# Tuning an antibody Fv against prefoldin subunit alpha

The target was prefoldin subunit alpha from Nitrosopumilus maritimus.

Target sequence: MSQEQAEQLMQQMQMLETYFADLSQRENTFLGVFREATAAIESIKSLSKNPESDTLVPIGLGTYVPTKISSDSKIILNIGAGVAVEKDFPSAINYLEERIKEIEIAIQDTAAKKQDAAQRLEQGKAQVNQLMQAMQQSGQPPKSG

Starting Fv, numbered sequentially along each chain: VH: QVQLQESGPGLVKPSETLSLTCTVSGFSVKDFNWHWVRQAPGKGLEWLGVIRYNGKTNYNTPFTSRLTISVDTSKNQFSLKLSSVTAADTAVYYCAREHVFSLAHWGQGTLVTVSS VL: EIVLTQSPDFQSVTPKEKVTITCRASQSVRYVLHWYQQKPDQSPKLLIKHADILSSGIPSRFSGSGSGTDFTLTINSLEAEDAATYYCQQYHNGLWTFGQGTKLEIK

Structure prediction before any mutation:
Amino acid sequence: MSQEQAEQLMQQMQMLETYFADLSQRENTFLGVFREATAAIESIKSLSKNPESDTLVPIGLGTYVPTKISSDSKIILNIGAGVAVEKDFPSAINYLEERIKEIEIAIQDTAAKKQDAAQRLEQGKAQVNQLMQAMQQSGQPPKSG
Amino acid sequence: QVQLQESGPGLVKPSETLSLTCTVSGFSVKDFNWHWVRQAPGKGLEWLGVIRYNGKTNYNTPFTSRLTISVDTSKNQFSLKLSSVTAADTAVYYCAREHVFSLAHWGQGTLVTVSS
Amino acid sequence: EIVLTQSPDFQSVTPKEKVTITCRASQSVRYVLHWYQQKPDQSPKLLIKHADILSSGIPSRFSGSGSGTDFTLTINSLEAEDAATYYCQQYHNGLWTFGQGTKLEIK
């Protein structure tokens, strides 16, 4: 219950808050990728059902080129590290579905770590309050006081 | 293909423990997060808690002292125990499978009445 | 601690009309907001996930929008089978919360 113990606990809590923020950022990134992959699958399915529908390809400044996309067309997938591959519609959907499974695991792991960090932060706040009360009773000043 | 089925007593006496089991088919219970949600007659949905794939639980704040959720991987089931029940705990109880923070698969629900 | 408030609590509507239901969160839930439909004596059914992603098998007349604190569920051409109670649901830091519900009846 020394001033040194209070300072160390507060420093640990700051590190834990940074860790929680990092996890929150990771969670947001994974959710964004999950949403993009899900939307891509639905777009591919829609193209498969409406193969002669007009599609607008953006070329910049709100300008579009109309085209038709057949069900025999290939999907270009960016699989990372600057590598792109061609796949037919079913294979592209399968690839994206496997990607989503990986992202789901990452989201669940991140959420579990965030919950653990939040619980440890709550416990640390209770300990800081106990240390501050003990220091007031003993006449010792708080670190930042 | 994915089916969740709640089972347990439909009548529980006040002060006793409400105990329900959700039987899962189509998925391994160890691979997902599983939830309990209830709905009092004529009322809205109330989230009770979750057991995660790693066995950790989190409970809605009013229930933290009374609620236990557990998994039995050998039977592919997860369970709810709610202690010290009152008439306010009368509700339809649903089990559900989580998919990325949403509840994508639900059981059909089972009514539990708390009455003398 | 996050409260979801839906509006309206109840709405009586005519088939083929556009229906809009809102959900407001007491603090930001980013895009982690989902919509469920519950018909009498049935389990809830996931309609919209992550604010605007249509769940598998759900008719395209349903759509969702919003982020942060303000969210909307839209039914563009209401059908008689859409008479139900609709719930929004969020996840934030280990807690799942439902809105109070919006009941739609068909005239």

All structures and binding effects described here were computed, not measured.

## Trial 1: VH His99Phe, VL Arg30Gly and VL Tyr31Asp

VH His99Phe, VL Arg30Gly and VL Tyr31Asp together probably lowered predicted affinity. CDR-H3 lost a polar ring, while CDR-L1 became more negative. Neither this variant nor the starting design could be placed reliably on the target, so contacts offered no explanation. The starting design remained the incumbent.

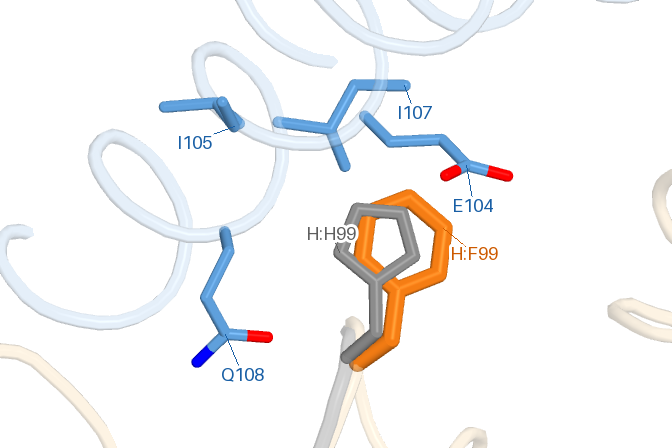
VH His99Phe is shown with the old binder laid onto the new pose, the old side chain in gray, the new in orange, and target Glu104, Ile105, Ile107 and Gln108 in blue. In every panel, a dashed line is a polar contact in that particular model; some don't hold up in repeat predictions, and the text doesn't count them.

## Trial 2: VH Asn58Ser and VL His50Leu

With VH Asn58Ser and VL His50Leu, computed binding probably went down, and both were dropped. One shortened a polar CDR-H2 side chain, and the other removed hydrogen-bonding groups from CDR-L2. The binding mode stayed uncertain.

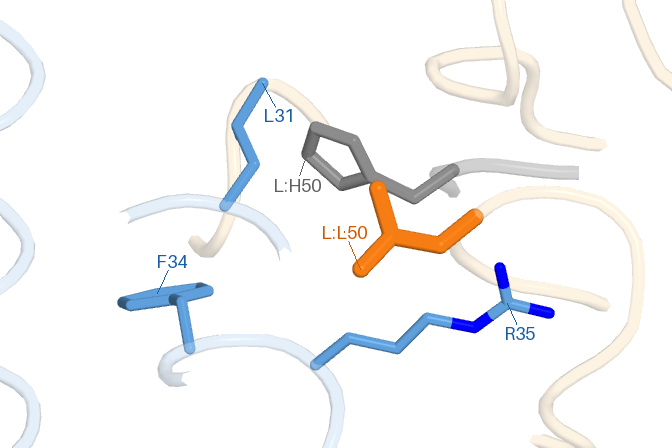
VL His50Leu is shown with target Leu31, Phe34 and Arg35.

## Trial 3: VH Thr57Asn, VH Phe101Asn and VL His50Glu

Combining VH Thr57Asn, VH Phe101Asn and VL His50Glu was predicted, with some doubt, to destabilize the complex. Alongside a polar swap in CDR-H2, CDR-H3 lost a large nonpolar surface and CDR-L2 gained an acid. No dependable pose showed which mattered, and the incumbent stayed.

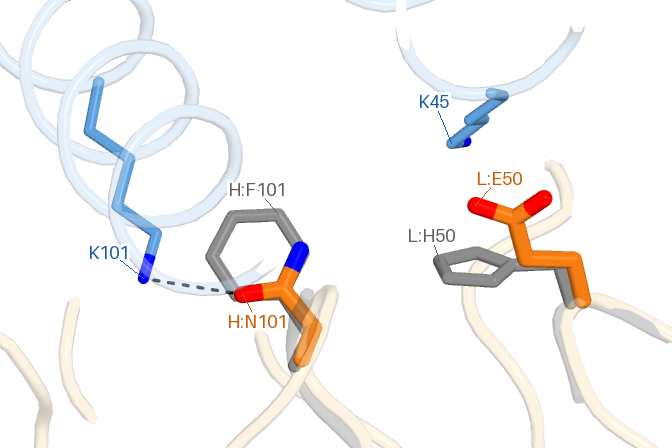
VH Phe101Asn and VL His50Glu appear with target Lys45 and Lys101, the old binder overlaid on the new pose.

## Trial 4: VH Asn54Met and VL Tyr91Ile

After VH Asn54Met and VL Tyr91Ile, predicted affinity probably fell. These replacements made CDR-H2 and CDR-L3 greasier without settling the Fv into a clear orientation. Neither was kept.

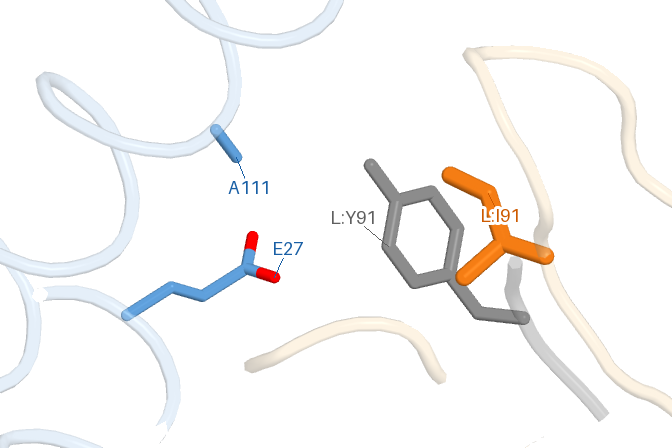
VL Tyr91Ile is shown with target Glu27 and Ala111.

## Trial 5: VH Asn58Gln and VH Val100His

VH Asn58Gln and VH Val100His left computed binding about unchanged. The first lengthened a CDR-H2 amide, and the second put a polar ring in place of a small branched CDR-H3 side chain. Their contacts could not be assigned, and the incumbent held.

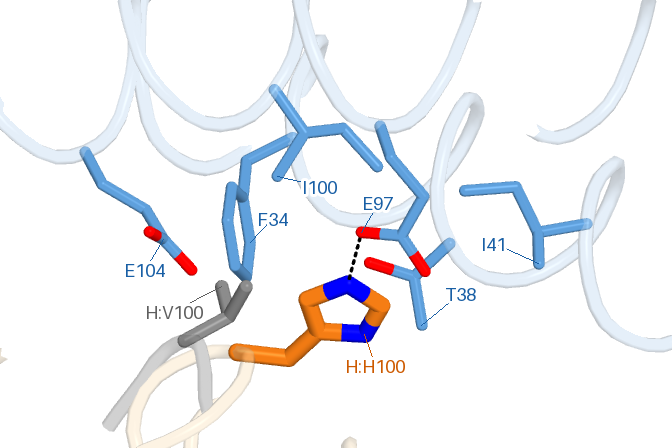
VH Val100His appears with target Phe34, Thr38, Ile100 and Glu104, the old binder overlaid on the new pose.

## Trial 6: VH Tyr53Leu and VL His50Ser

Pairing VH Tyr53Leu with VL His50Ser probably reduced predicted affinity, so the pair was set aside. CDR-H2 and CDR-L2 each lost a ring capable of both packing and hydrogen bonding, though the modelled complex was too uncertain to reveal any lost partner.

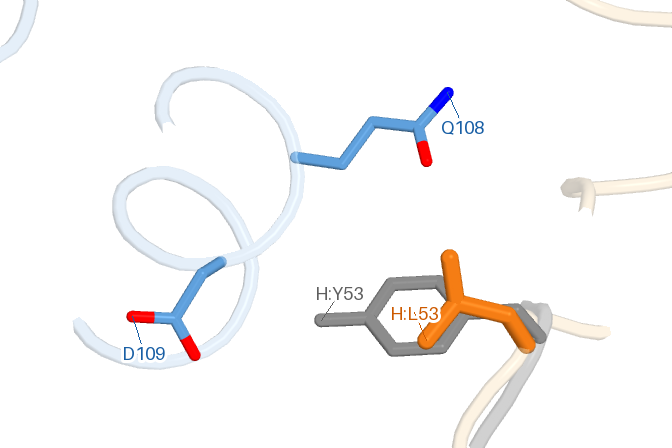
VH Tyr53Leu is shown with target Gln108 and Asp109.

## Trial 7: VH Arg52Ala and VL Arg30Gly

VH Arg52Ala and VL Arg30Gly probably sent computed binding down. Each removed a long, positive side chain, from CDR-H2 and CDR-L1 respectively. Whether charge, reach or loop flexibility mattered was unclear without a settled pose, and neither was adopted.

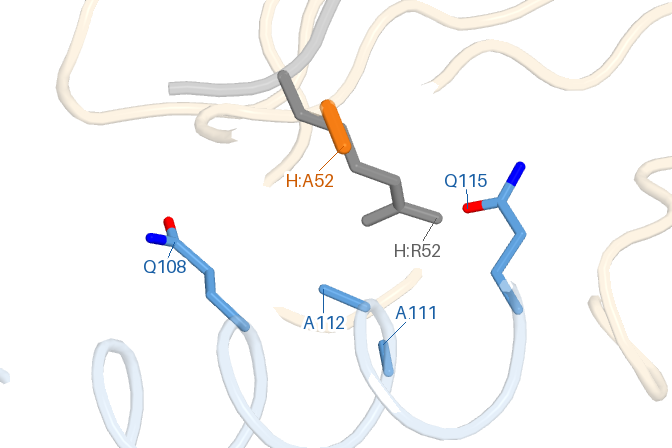
VH Arg52Ala is shown with target Gln108, Ala111, Ala112 and Gln115.

## Trial 8: VL Arg30Ser and VL Val32Ile

With VL Arg30Ser and VL Val32Ile, predicted affinity likely fell. CDR-L1 traded a charge for a small hydroxyl and gained a little nonpolar bulk nearby. No trustworthy contacts accounted for the result, and the incumbent stayed.

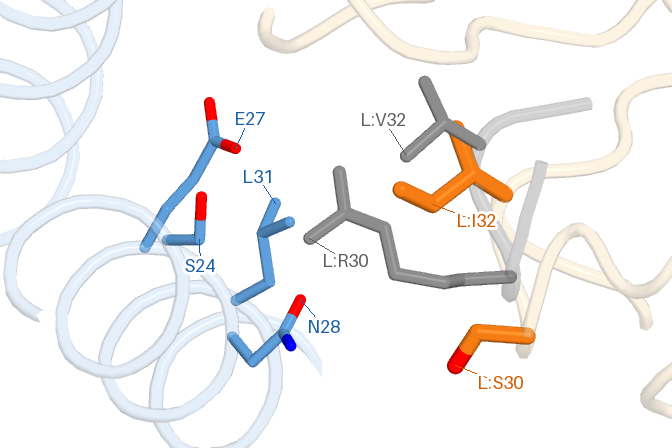
VL Arg30Ser and VL Val32Ile are shown with target Ser24, Glu27, Asn28 and Leu31.

## Trial 9: VH His99Leu and VH Val100Ile

VH His99Leu and VH Val100Ile were tentatively predicted to destabilize the complex and were discarded. The pose remained unresolved. As in trial 1, VH position 99 had become nonpolar, a weak hint that this part of CDR-H3 preferred a polar group.

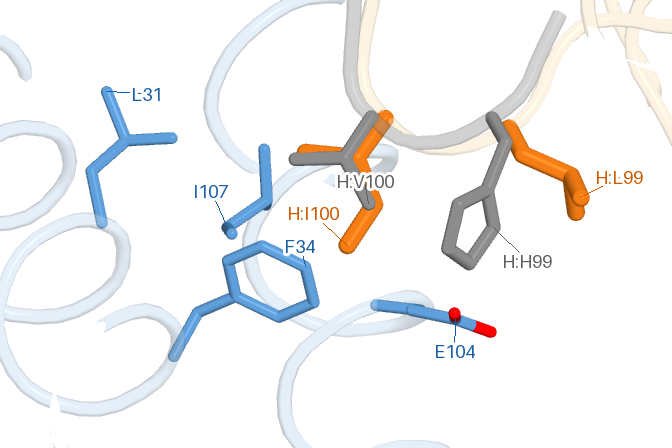
VH Val100Ile and VH His99Leu are shown with target Leu31, Phe34, Glu104 and Ile107.

## Trial 10: VH Val100Tyr and VL Ile53Leu

Following VH Val100Tyr and VL Ile53Leu, computed binding probably went down. Tyrosine added considerable bulk to CDR-H3, whereas leucine only moved a branch point in CDR-L2. Uncertain placement left the cause open, and neither was retained.

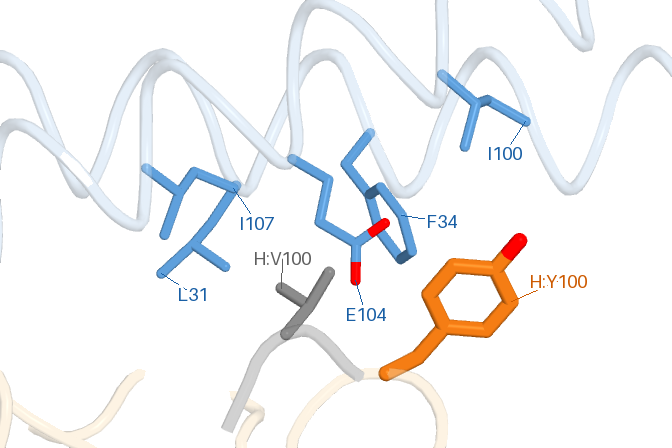
VH Val100Tyr is shown with target Leu31, Phe34, Glu104 and Ile107.

## Trial 11: VH Asn54Tyr and VL Asn93Ala

VH Asn54Tyr and VL Asn93Ala probably lowered predicted affinity. One amide became a large ring in CDR-H2, and another shrank to a methyl group in CDR-L3. No reliable interface emerged, and the starting design was still the incumbent.

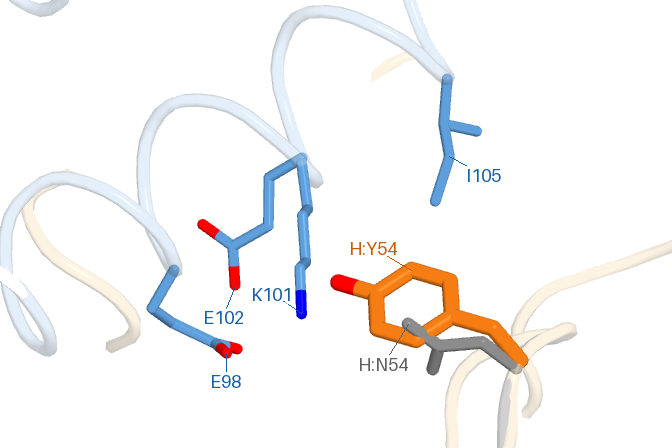
VH Asn54Tyr appears with target Glu98, Lys101, Glu102 and Ile105, the old binder overlaid on the new pose.

## Trial 12: VH Asn54Ala and VL Arg30Gln

With VH Asn54Ala and VL Arg30Gln, predicted affinity rose, and this variant became the incumbent. The Fv now had a pose clear enough to interpret. In CDR-L1, VL Gln30 rested against target Asn28, while VH Ala54 in CDR-H2 made no consistent contact.

Glutamine keeps much of arginine's reach without its charge, which may have suited a neutral amide neighbour better than the glycine or serine tried earlier. Alanine may have been easier to accommodate than asparagine, methionine or tyrosine. Because the replacements arrived together, neither could be credited alone.

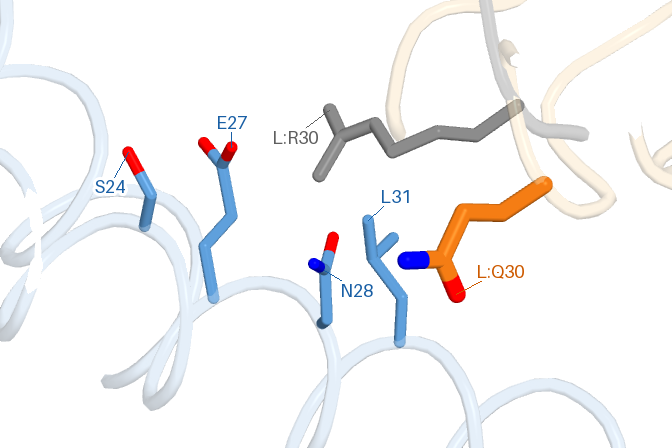
VL Arg30Gln is shown with target Ser24, Glu27, Asn28 and Leu31.

## Trial 13: VH Lys30Ser and VH Phe101Tyr

VH Lys30Ser and VH Phe101Tyr were predicted to stabilize the complex, and both were carried forward. VH position 30, in CDR-H1, had no lasting target contact before or after.

In CDR-H3, VH Phe101 had lain against target Leu31, Ile107 and Ala111. Tyrosine kept the leucine and isoleucine contacts and also met target Glu27, forming a hydrogen bond with it. A ring tipped with a hydroxyl plausibly suited this nonpolar patch with an acidic edge, although the trial did not isolate it. The gain came despite the loss of the Ala111 contact and of packing between VH Val100 and target Ile107.

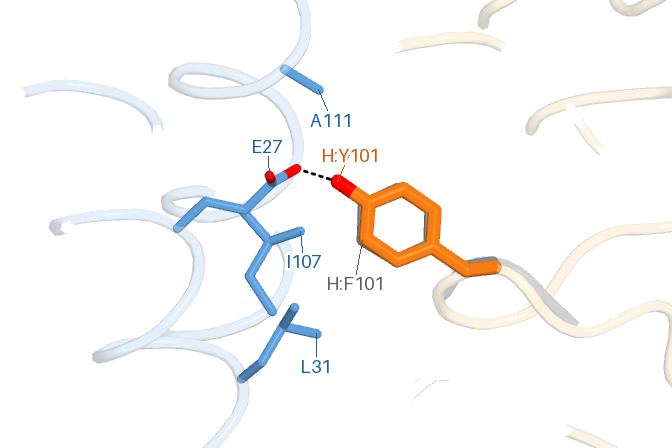
VH Phe101Tyr is shown with target Glu27, Leu31, Ile107 and Ala111.

## Trial 14: VH Tyr53Gln and VH His99Trp

After VH Tyr53Gln and VH His99Trp, computed binding went down sharply, and the incumbent stayed. VH Tyr53 had leaned on target Gln108, while VH His99 had touched target Phe34 and hydrogen-bonded to target Glu104. The variant had no dependable pose. Tryptophan may have been too bulky to preserve the Glu104 bond, and glutamine offered CDR-H2 less packing surface.

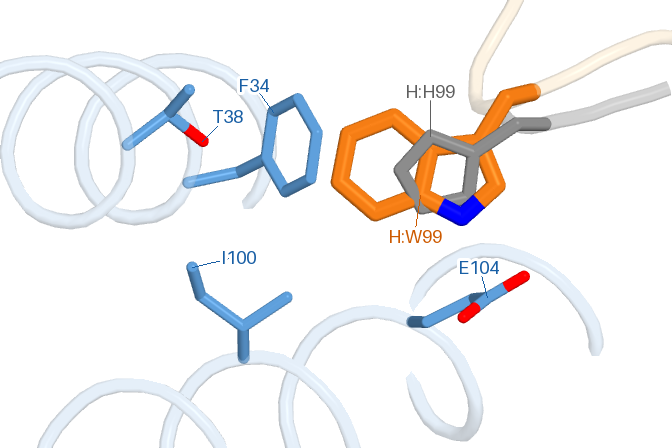
VH His99Trp is shown with target Phe34, Thr38, Ile100 and Glu104.

## Trial 15: VH Arg52Ala and VL Tyr31Asp

VH Arg52Ala and VL Tyr31Asp made predicted affinity fall steeply and were rejected. In the incumbent, VH Arg52 only grazed target Ala111 and Gln115, and VL Tyr31 lay against target Arg35. Aspartate might seem a natural partner for that arginine, but the variant could no longer be placed reliably. The ring's broad surface may have mattered more than an opposite charge, though shortening VH Arg52 could also have contributed.

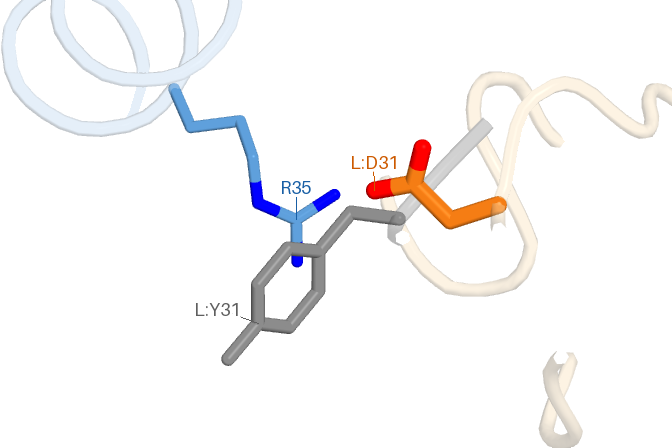
VL Tyr31Asp is shown with target Arg35.

## Trial 16: VH Asn58Gly and VH Tyr101Ile

VH Asn58Gly and VH Tyr101Ile were predicted to destabilize the complex severely, so neither was kept. VH Asn58 had merely brushed target Gln115, but VH Tyr101 had engaged target Glu27, Leu31 and Ile107. Afterwards the binding mode was unclear. Isoleucine lacks both the ring and the hydroxyl, suggesting that hydrophobicity alone was insufficient here. Glycine may also have loosened CDR-H2.

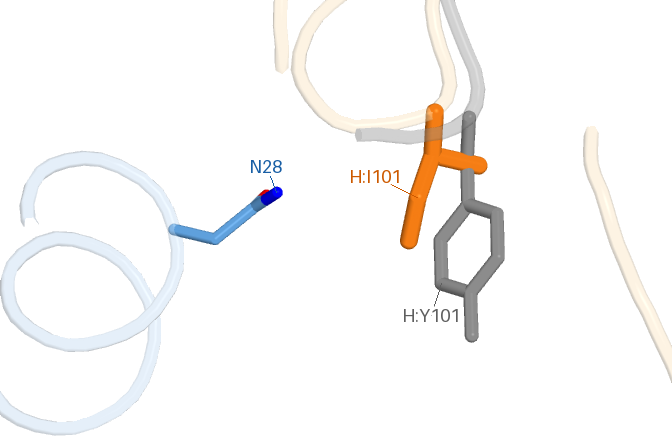
VH Tyr101Ile appears with target Asn28, the old binder overlaid on the new pose.

## Trial 17: VH Arg52Asn, VH Thr57His and VL Lys49Ser

With VH Arg52Asn, VH Thr57His and VL Lys49Ser, computed binding went down, and the incumbent held. VH Asn52 retained a faint contact with target Gln115 but no longer reached Ala111. VH His57 preserved threonine's hydrogen bond to target Gln115, which used the binder's backbone. In the framework, VL Ser49 lost lysine's light touch on target Thr38.

Elsewhere, VH Tyr53 gained a hydrogen bond to target Asp109, but VL Gln30 and VL Asn93 lost their packing against target Asn28 and Phe20, respectively. These scattered losses may have outweighed the new bond.

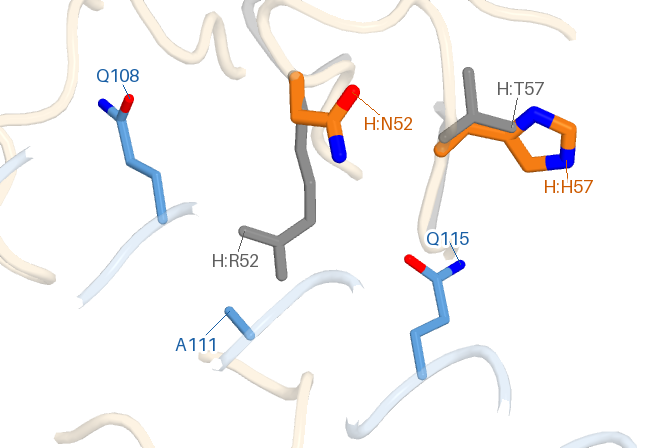
VH Thr57His and VH Arg52Asn are shown with target Gln108, Ala111 and Gln115.

## Trial 18: VH His99Asn and VH Val100Tyr

VH His99Asn and VH Val100Tyr produced a large fall in predicted affinity and were dropped. Both original CDR-H3 residues had contacted target Phe34 and Glu104, whereas the variant had no well-defined placement. Asparagine may have been too short to bond with the glutamate, and tyrosine, also part of the probable loss in trial 10, may have crowded valine's space.

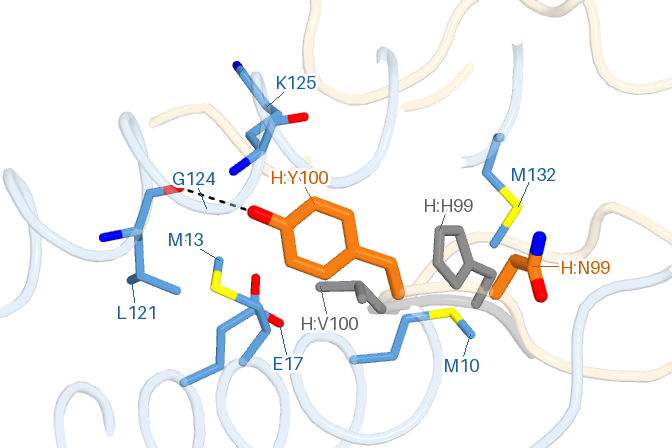
VH Val100Tyr and VH His99Asn appear with target Met13, Glu17, Leu121 and Lys125, the old binder overlaid on the new pose.

## Trial 19: VH Arg52Tyr, VH Lys56Asn and VH His99Lys

With VH Arg52Tyr, VH Lys56Asn and VH His99Lys, computed binding went up, making this the new incumbent. Where arginine had skimmed the surface, VH Tyr52 settled against target Ala111, Ala112 and Gln115. The small alanines plausibly left room for a flat ring. VH Asn56 replaced lysine's glancing contacts with target Ala112 and Gln115 with a hydrogen bond to the Ala112 backbone. VH Lys99 exchanged histidine's contact with target Phe34 and hydrogen bond to target Glu104 for a salt bridge with that glutamate.

Nearby, VH Asp31 gained a backbone hydrogen bond to target Gln108, and VH Tyr53 gained packing and a hydrogen bond with target Asp109. VH Thr57 lost its bond to target Gln115, while VL Gln30 and VL His50 stopped packing against target Asn28 and Arg35, respectively. The net gain could not be assigned to any single replacement.

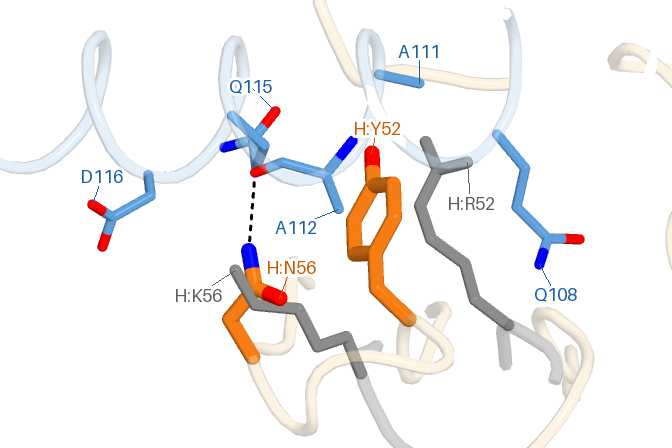
VH Arg52Tyr and VH Lys56Asn are shown with target Gln108, Ala111, Ala112, Gln115 and Asp116.

## The final design

The trial 19 variant was the best overall, with predicted affinity far above the start and a moderately confident modelled interface. It carried VH Lys30Ser, Arg52Tyr, Asn54Ala, Lys56Asn, His99Lys and Phe101Tyr, plus VL Arg30Gln.

Final sequence: VH: QVQLQESGPGLVKPSETLSLTCTVSGFSVSDFNWHWVRQAPGKGLEWLGVIYYAGNTNYNTPFTSRLTISVDTSKNQFSLKLSSVTAADTAVYYCAREKVYSLAHWGQGTLVTVSS VL: EIVLTQSPDFQSVTPKEKVTITCRASQSVQYVLHWYQQKPDQSPKLLIKHADILSSGIPSRFSGSGSGTDFTLTINSLEAEDAATYYCQQYHNGLWTFGQGTKLEIK

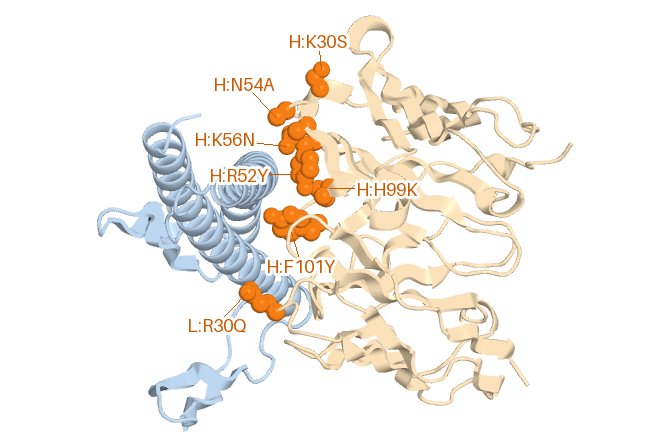
The whole final complex is shown with the target in pale blue, the binder in pale orange and side chains that differ from the start as orange spheres.

## What this target wants from a binder

The predictions favored a CDR-H3 matched to a helical surface of nonpolar and acidic residues. That meant a hydroxyl-bearing ring at VH 101 for target Glu27, Leu31, Ile107 and Ala111, a compact valine at VH 100 against target Phe34, Glu104 and Ile107, and a positive side chain at VH 99 for Glu104.

In CDR-H2, they favored tyrosines at VH 52 and 53 along the target helix from Gln108 to Gln115, a small residue at VH 54, and asparagines at VH 56 and 58. Backbone hydrogen bonds from VH Asp31 to target Gln108 and from VH Thr57 to target Gln119 flanked this patch.

VL covered target Arg35 with Tyr31's ring, a backbone hydrogen bond from His50 and a salt bridge from Asp52. VL Ile53 met target Thr38, and VL Asn93 hydrogen-bonded to target Lys114.

The predictions argued against nonpolar residues or asparagine at VH 99, tyrosine at VH 100, short side chains at VH 52, and removing the rings at VH 53, VH 101, VL 31 or VL 50. Every trial combined replacements, so each of these preferences remains an inference.